What changes the predicted fit of a nanobody to an RluA-like pseudouridine synthase domain

The target is a pseudouridine synthase RsuA/RluA-like domain-containing protein from Candidatus Magasanikbacteria, and the binder is a nanobody.

Target sequence: MTARALAPELIDRADDFIVINKPAGLLVHPADSSPDEWTLVDWLKEKFPEVADVGDDPTVRPGIVHRLDRDASGLLVVALTQPSFEHLKNQFQSREIEKEYLVLVHGRVERDFGEITLPISRAAHGGRMAAHAIGTADANEAHTEFSVERRFTNATLLRVRIHTGRTHQIRVHLFSMQHPVVGDELYTAKKIGKAFPVAPRLFLHAARLAFTDTQGVRRDYAAPLPPVLSEYLLQLKAVI
Starting nanobody sequence: EVQLVESGGGLVQAGGSLRLSCVASGIIIEFFWMAWYRQPPGNERDWVATIFFWTINYADSVKGRFTVSRDNAKNTLYLQMNSLEPEDTATYYCWDDYKKIWGQGTLVTVSS

Predicted complex (target, then binder):
């Protein structure tokens, strides 16, 4: 049996970068645990062979300046030249990139807005990440901001901005607030009411991406929620 | 089924203002990509503006003069048009990107 290949949607193409909309379930680049799985890198090599020598580690992740979790969806920028790669990498490191997500979490988030700055490192077991007390040695800085878009009876839709891109950052930070992401199979809610609709996937979508290109032009892209997620929201009871 | 009903069009002098409404049913516009388009007489439909949650984009020809807003409680999309010019004369349409549904349109005529 052949594994099903997922393809991203091409949103925009410039001479030295592309912007894509990644589907949920597509890995960005190969992992040691699944070296033969079809990834975004495989698609890039087929559609944009000029990417092959771009990046810090082009044999593994050509053109890749940032990633999304396998089960997340949404916007990514990919560099097609080494100068563009370095330019974009510097913007990510200096926190000049705007990355905004739509995220549905379990429970009612009482504050209208907030931020989480708990450092993150790999947990001891299970492929998980963990958030730690501020000042914990060997944990990586992380910064997540959120605001409430809509409250439902047993869930809250958040607008989330990140200023760092740690592995599972949004999922771990929201879990640490006792509001795990709906559909998350690693960072799970302890109680889910029997009438709560079963989530079709991880409700984590990179909805907006903004950066400055090598010509100095500010680029600003938006992606709608995948229909499966928009339709899921229709099943939820809104709080007036 | 999704229905979009535009209203608020009419005749206005250059320099004037008009506010268009698009009342939606069968869809919760808050969760979907919505847009305004316009069709000038004898021409094709042109994109005017898009709204999706907090993201709003405008065509260059209307930036600074037109404002999109949304009232989620009334499930209504608005287009506030200021500093109107004769070139803004068109039938204005609301668009739902999810089901690919147009409204019936509302005519705006800007006299010089």
């Amino acid at each position: 049996m052949t594994a099903r290949a997922l393809a991203p949607e091409l949103i925009d193409r410039a001479d030295d970068f592309i912007v894509i909309n990644k589907p949920a379930g597509l890995l960005v680049h190969p992992a040691d645990s699944s070296p033969d799985e079809w990834t975004l890198v495989d698609w890039l090599k087929e559609k944009f062979p000029e990417v092959a020598d771009v990046g810090d580690d082009p044999t593994v992740r050509p053109g890749i300046v940032h990633r999304l979790d396998r089960d997340a969806s949404g916007l990514l920028v990919v560099a097609l030249t080494q100068p563009s790669f370095e330019h974009l990498k510097n913007q990510f490191q200096s926190r000049e990139i705007e990355k905004e997500y739509l995220v549905l979490v379990h429970g009612r988030v009482e504050r209208d807005f907030g931020e989480i700055t708990l450092p993150i490192s790999r947990a001891a077991h299970g492929g998980r990440m963990a958030a730690h007390a501020i000042g914990t040695a060997d944990a990586n800085e992380a910064h997540t901001e959120f605001s409430v878009e809509r409250r439902f009876t047993n869930a809250t839709l958040l607008r989330v901005r990140i200023h760092t891109g740690r592995t599972h950052q949004i999922r771990v930070h929201l879990f640490s607030m006792q509001h795990p992401v709906v559909g998350d199979e690693l960072y799970t809610a302890k109680k889910i009411g029997k009438a709560f609709p079963v989530a079709p996937r991880l409700f984590l979508h990179a909805a907006r991406l903004a950066f400055t290109d090598t010509q100095g032009v500010r680029r600003d892209y938006a992606a709608p929620l995948p229909p499966v997620l928009s339709e899921y929201l229709l099943q939820l009871k809104a709080v007036i | 089924e999704v229905q979009l009903v535009e209203s608020g069009g009419g005749l206005v002098q250059a320099g004037g203002s008009l506010r268009l409404s698009c009342v939606a049913s069968g869809i919760i516009i808050e969760f979907f990509w919505m847009a305004w388009y316009r069709q000038p007489p004898g021409n094709e439909r042109d994109w005017v503006a898009t709204i999706f949650f907090w993201t709003i984009n405008y065509a260059d020809s209307v930036k600074g003069r037109f404002t999109v807003s949304r009232d989620n409680a009334k499930n209504t999309l608005y287009l506030q048009m200021n500093s109107l010019e004769p070139e803004d004369t068109a039938t204005y349409y609301c668009w739902d990107d999810y089901k690919k549904i147009w409204g019936q349109g509302t005519l705006v005529t800007v006299s010089s």

The structures and the outcomes below were all computed, with each sequence change judged by how a structure prediction model rated the resulting interface; nothing was measured, and whether any of these nanobodies really binds is unknown. Residues are numbered sequentially along each chain as shown, not by an antibody scheme.

The first mutant carried the substitution Y98E in CDR3 of the nanobody. In the parent sequence, here the starting design, Y98 lay against the target's E231 and hydrogen-bonded to it. The mutant underperformed the parent by a wide margin in silico. The model did not settle on a reliable placement for the new side chain, so its contacts can't be read. A likely reason is charge: glutamate would bring a second negative group up to E231.

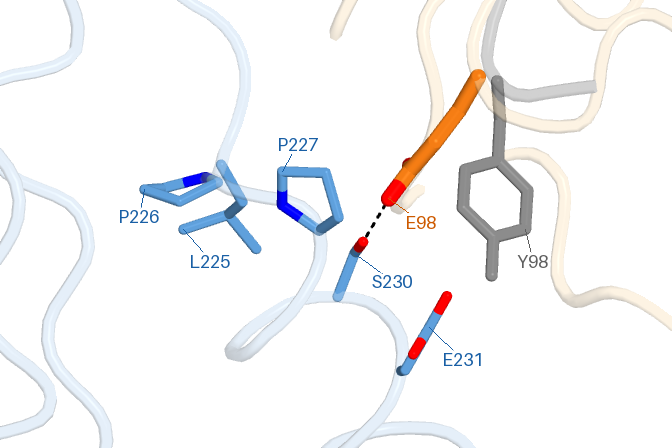
Close-up of Y98E, with the old side chain in gray, the new one in orange and the target's L225, P226, P227, S230 and E231 in blue. The close-ups each come from a single predicted structure, whose polar contacts are dashed; the text follows the consensus of the predictions, so the two can differ.

The next mutant had the substitution F32T, in CDR1. F32 rested on the target's S230 and L234. In silico, this mutant fell far behind the parent sequence, which stayed unchanged. Here too the interface could not be modelled with confidence. Threonine is smaller and more polar than phenylalanine and has no ring, so it probably offers L234 much less nonpolar surface.

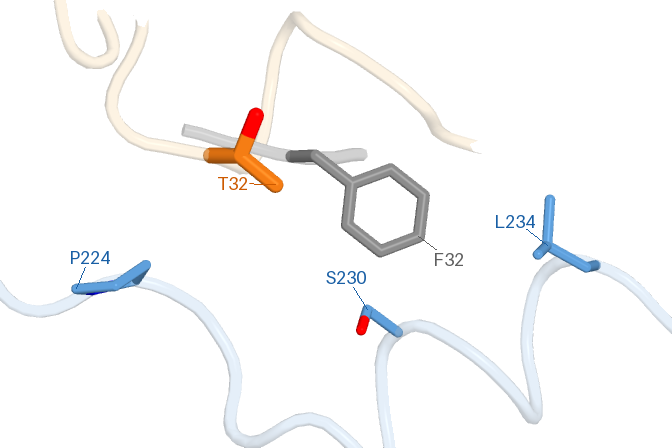
Close-up of F32T, with the target's P224, S230 and L234.

F31P changed the neighboring CDR1 position. F31 touched the target's F152, L233 and L234 with its side chain, while its backbone hydrogen-bonded to S230. The parent sequence outperformed this mutant by a large margin in silico. No trustworthy arrangement emerged for P31. Proline lacks the aromatic ring and is unusually rigid, either of which could disturb this part of the loop.

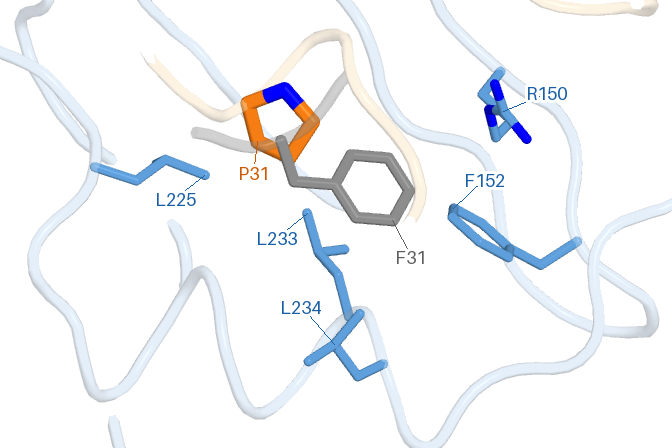
Close-up of F31P, with the target's R150, F152, L225, L233 and L234.

Another CDR1 mutant carried I28D. In the parent, I28 made a nonpolar contact with the target's L234. The mutant outperformed the parent sequence by a wide margin in silico, so D28 was carried forward. The new aspartate kept the contact with L234 and added a salt bridge to the target's K237. The binder's E30 also formed a salt bridge with K237, and F31 now lay against that lysine. The gain probably comes from placing a negative charge beside a positive one that isoleucine could not engage.

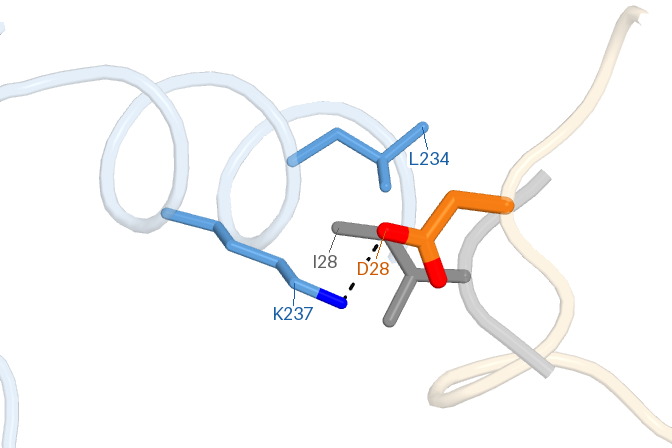
Close-up of I28D, with the target's L234 and K237.

With D28 in the parent sequence, the substitution T55I was made in CDR2. T55 had touched only the target's A222. This mutant, too, outperformed its parent by a wide margin in silico, and I55 joined D28 in the parent sequence. The isoleucine reached A207 and R208 as well as A222, although F53 lost a contact with E149 and Y98 lost one with P227. The larger, nonpolar side chain likely covers more of the surface around the two alanines.

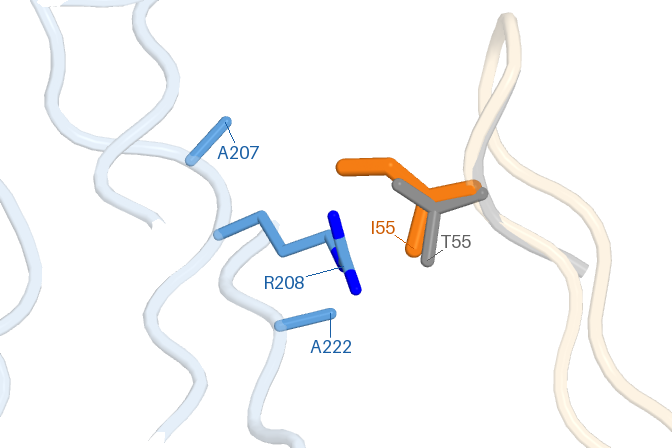
Close-up of T55I, with the target's A207, R208 and A222.

Y98L returned to CDR3, where Y98 still hydrogen-bonded to the target's E231 and lay against it. The mutant underperformed the parent sequence in silico, and tyrosine was kept. L98 shifted its contact to P227 and no longer touched E231. Leucine has no polar group with which to replace the lost hydrogen bond, which may account for the drop.

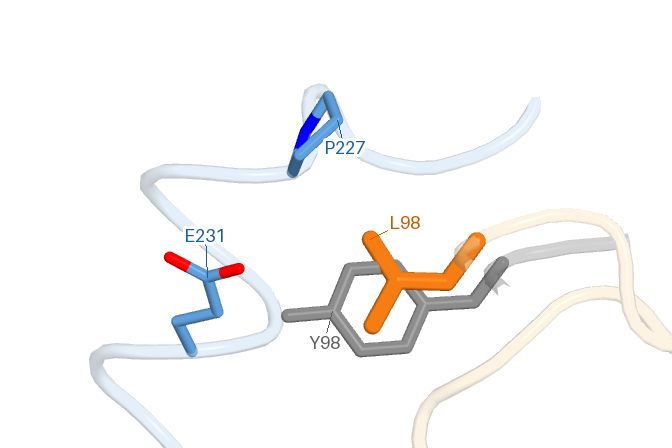
Close-up of Y98L, with the target's P227 and E231.

The substitution F53L fell in CDR2, at a residue that met the target's L102, L157 and L225. Measured against the parent in silico, the mutant underperformed. L53 held on to L102 but lost the other two leucines. Elsewhere, F31 gained S230 and lost K237, while Y98 gained P227. Leucine is nonpolar too, but it is smaller and has no ring, so it probably fills less of the space between these target residues.

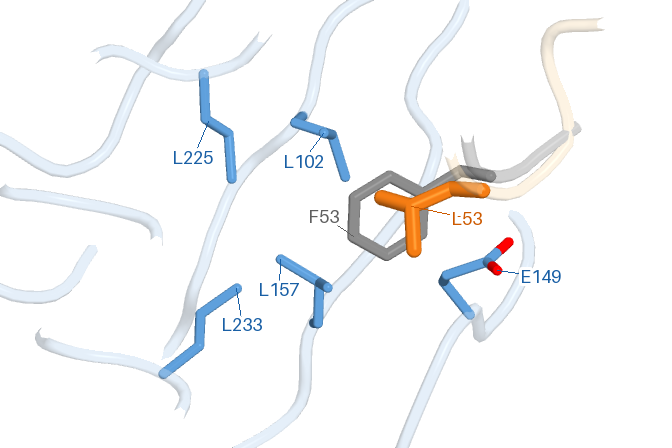
Close-up of F53L, with the target's L102, E149, L157, L225 and L233.

F52H changed the residue next to it in CDR2. F52 lay against the target's L102, P224 and L225. In silico, the mutant performed about on par with the parent sequence, and F52 was retained. H52 lost L102 but kept P224 and L225, and its side chain hydrogen-bonded to the backbone of L225. Some contacts of F31, F53, W54 and Y98 also shifted. Histidine is aromatic and can form polar interactions, so the new hydrogen bond may offset the lost nonpolar contact.

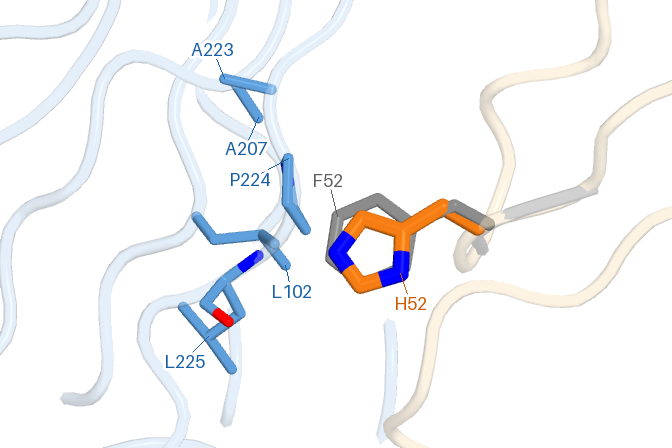
Close-up of F52H, with the target's L102, A207, A223, P224 and L225.

E30D kept the negative charge in CDR1 but shortened the side chain. E30 formed salt bridges with both R150 and K237 of the target. This mutant underperformed the parent sequence in silico. D30 kept its salt bridge with R150 but lost the one with K237. The binder's D28 also formed a salt bridge with R150, while its contacts with L234 and K237 disappeared. The shorter acid probably cannot serve both positive residues at once.

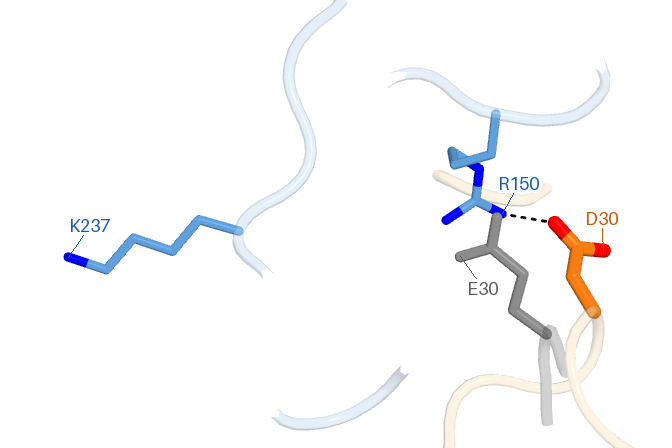
Close-up of E30D, with the target's R150 and K237.

At the same position, E30R reversed the charge. The parent's E30 still bridged R150 and K237. The mutant was outperformed by the parent sequence in silico, and the gap was large. R30 sat close to the target's R150, another positive residue. D28 lost its salt bridge and contact with K237, and F31 moved off that lysine as well. Repulsion between like charges is the simplest explanation.

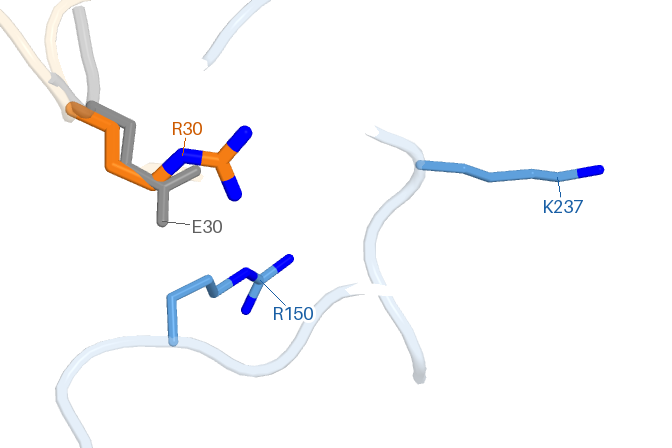
Close-up of E30R, with the target's R150 and K237.

F31Y added a hydroxyl group to the CDR1 phenylalanine. By this stage F31 touched the target's F152, L233, L234 and K237, with its backbone hydrogen-bonded to S230. In silico, the mutant underperformed the parent. Y31 kept the three nonpolar neighbors and the backbone hydrogen bond but lost K237. D28 and E30 lost their salt bridges with the same lysine. The added polar group may fit poorly in this largely nonpolar spot.

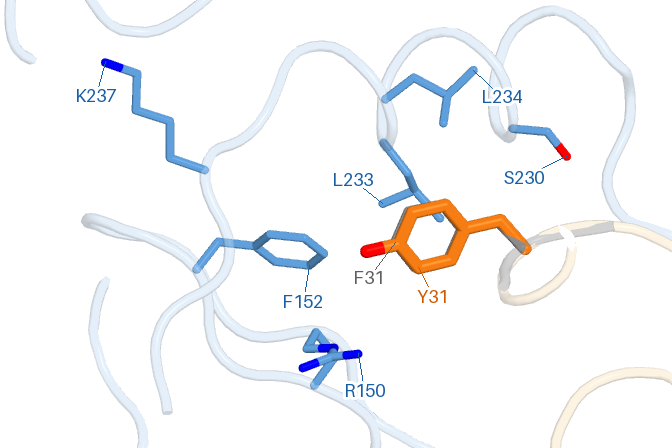
Close-up of F31Y, with the target's R150, F152, S230, L233, L234 and K237.

F31Q replaced the same ring with a polar, uncharged side chain. The residue it removed had the same contacts as before: F152, L233, L234 and K237, plus the backbone hydrogen bond to S230. The parent sequence came out far ahead in silico. Q31 made only marginal contact with R150 and L233. D28 also lost L234, E30 lost its salt bridge with K237, and F53 lost L225. A polar side chain is probably a weak substitute for an aromatic one among these nonpolar residues.

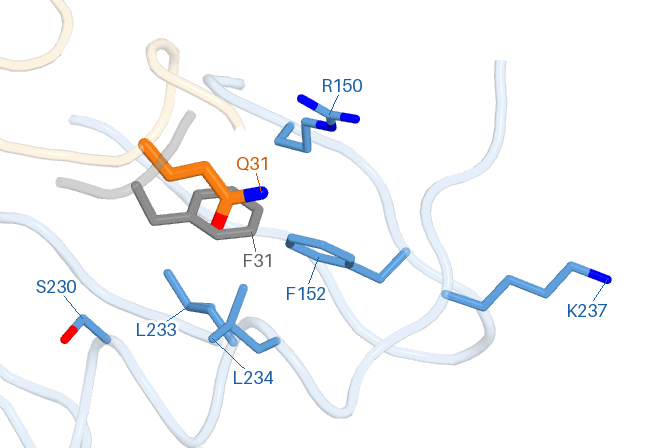
Close-up of F31Q, with the target's R150, F152, S230, L233, L234 and K237.

D28A removed the charge at position 28 of CDR1, where D28 touched the target's L234 and formed a salt bridge with K237. In silico, the mutant did not keep pace with the parent and underperformed it. A28 only grazed L234 and no longer reached K237, though Y98 gained a contact with P227. Alanine is small and uncharged, so the loss of the salt bridge is a likely cause.

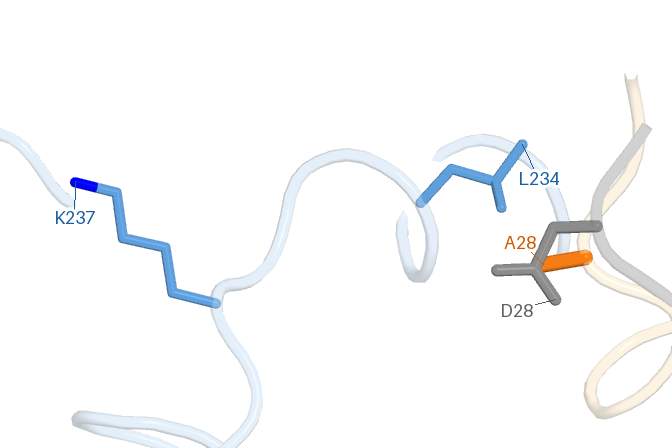
Close-up of D28A, with the target's L234 and K237.

F31L kept position 31 nonpolar but took away its ring. F31 had rested on the target's F152, L233, L234 and K237 and hydrogen-bonded through its backbone to S230. The mutant underperformed the parent sequence by a wide margin in silico. L31 retained only L233. D28 switched its salt bridge from K237 to R150 and lost L234, while F53 gained E149. Nonpolar character alone does not seem to suffice here; the size and flat shape of the aromatic ring probably matter too.

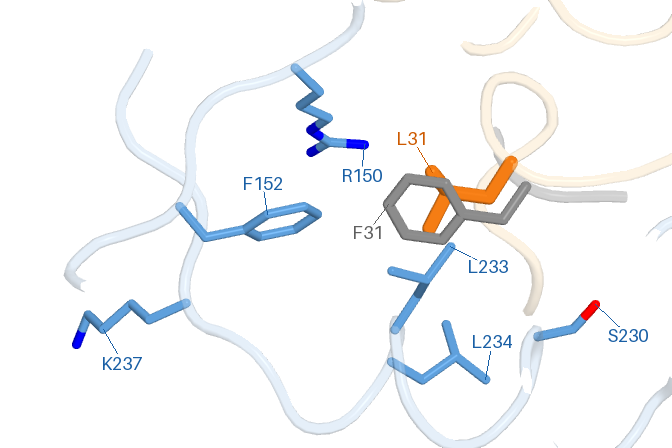
Close-up of F31L, with the target's R150, F152, S230, L233, L234 and K237.

F52L made a similar exchange in CDR2. F52 touched the target's L102, P224 and L225. The result in silico was a mutant that underperformed its parent. L52 kept only P224, and contact with E149 passed from W54 to F53. Leucine has neither the ring of phenylalanine nor a polar group to compensate, which may explain the weaker prediction.

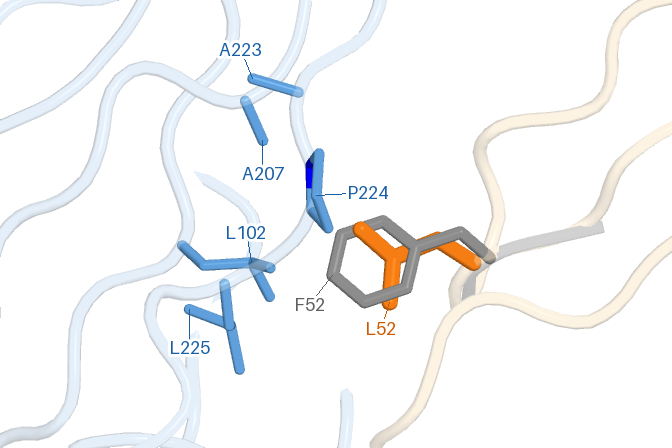
Close-up of F52L, with the target's L102, A207, A223, P224 and L225.

F53K put a positive charge in CDR2 where F53 had met three target leucines, L102, L157 and L225. The mutant trailed the parent sequence in silico by a wide margin. Its binding arrangement was too uncertain to give usable contacts. Lysine is charged and has no ring, so it is probably a poor match for a cluster of leucines.

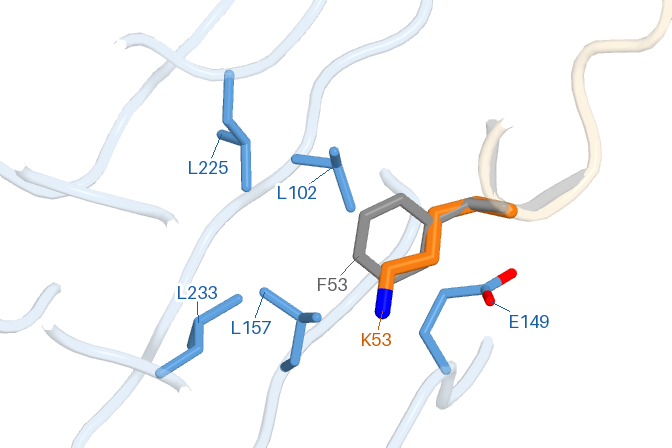
Close-up of F53K, with the mutant laid onto the earlier design's pose and the target's L102, E149, L157, L225 and L233.

F53W enlarged the aromatic side chain at that position, where the phenylalanine lay against L102, L157 and L225. In silico, the parent outperformed this mutant by a large margin. W53 touched L102, E149, R150 and L157, but not L225, and Y98 gained P227. These contacts do not clearly explain so large a drop. One possibility is that the bulkier tryptophan fits poorly in the space phenylalanine occupied.

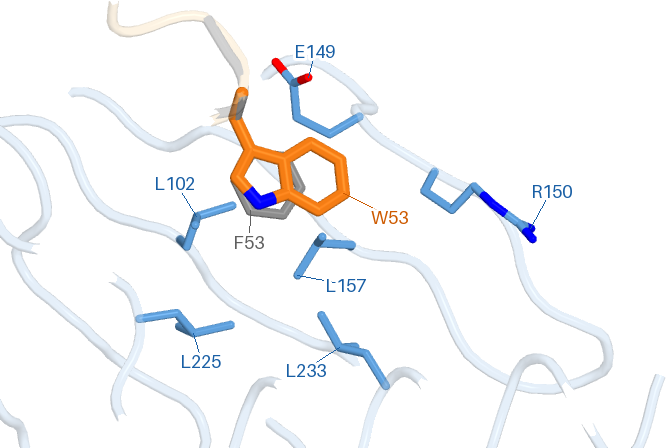
Close-up of F53W, with the target's L102, E149, R150, L157, L225 and L233.

The best design overall was therefore the parent sequence with D28 and I55, which outperformed the starting nanobody by a wide margin in silico.

Final nanobody sequence: EVQLVESGGGLVQAGGSLRLSCVASGIDIEFFWMAWYRQPPGNERDWVATIFFWIINYADSVKGRFTVSRDNAKNTLYLQMNSLEPEDTATYYCWDDYKKIWGQGTLVTVSS

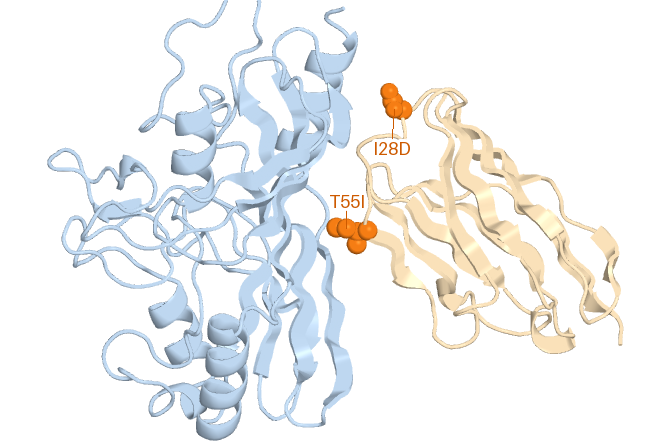
The whole final complex, with the target in pale blue, the binder in pale orange and the side chains that differ from the start as orange spheres.

Taken together, the predictions favor a binder that pairs negative charge with the target's R150 and K237 and places aromatic side chains on its nonpolar patches. At position 28, aspartate was preferred to both isoleucine and alanine, which fits a role for its salt bridge with K237. At position 30, glutamate was preferred to the shorter aspartate and especially to arginine, so both charge and length seem to count.

Position 31 was the most thoroughly tested, and phenylalanine was favored over tyrosine, glutamine, leucine and proline. The predictions point to a nonpolar aromatic residue there. Position 53 also favored phenylalanine: leucine, lysine and tryptophan all did worse, so neither ring nor bulk is enough by itself. Position 52 was more tolerant, with histidine about equal to phenylalanine but leucine worse.

At position 55, isoleucine was favored over threonine, in line with a nonpolar side chain beside A207 and A222. At position 98, tyrosine's contact and hydrogen bond with E231 appear worth keeping, and glutamate there is best avoided. Position 32 seems to want phenylalanine, although threonine was the only alternative tried. W33 and W54 also make extensive modelled contacts, W33 with A222, A223 and P224, and W54 with E100, L102, E149 and R159. Neither was varied, so their importance remains untested.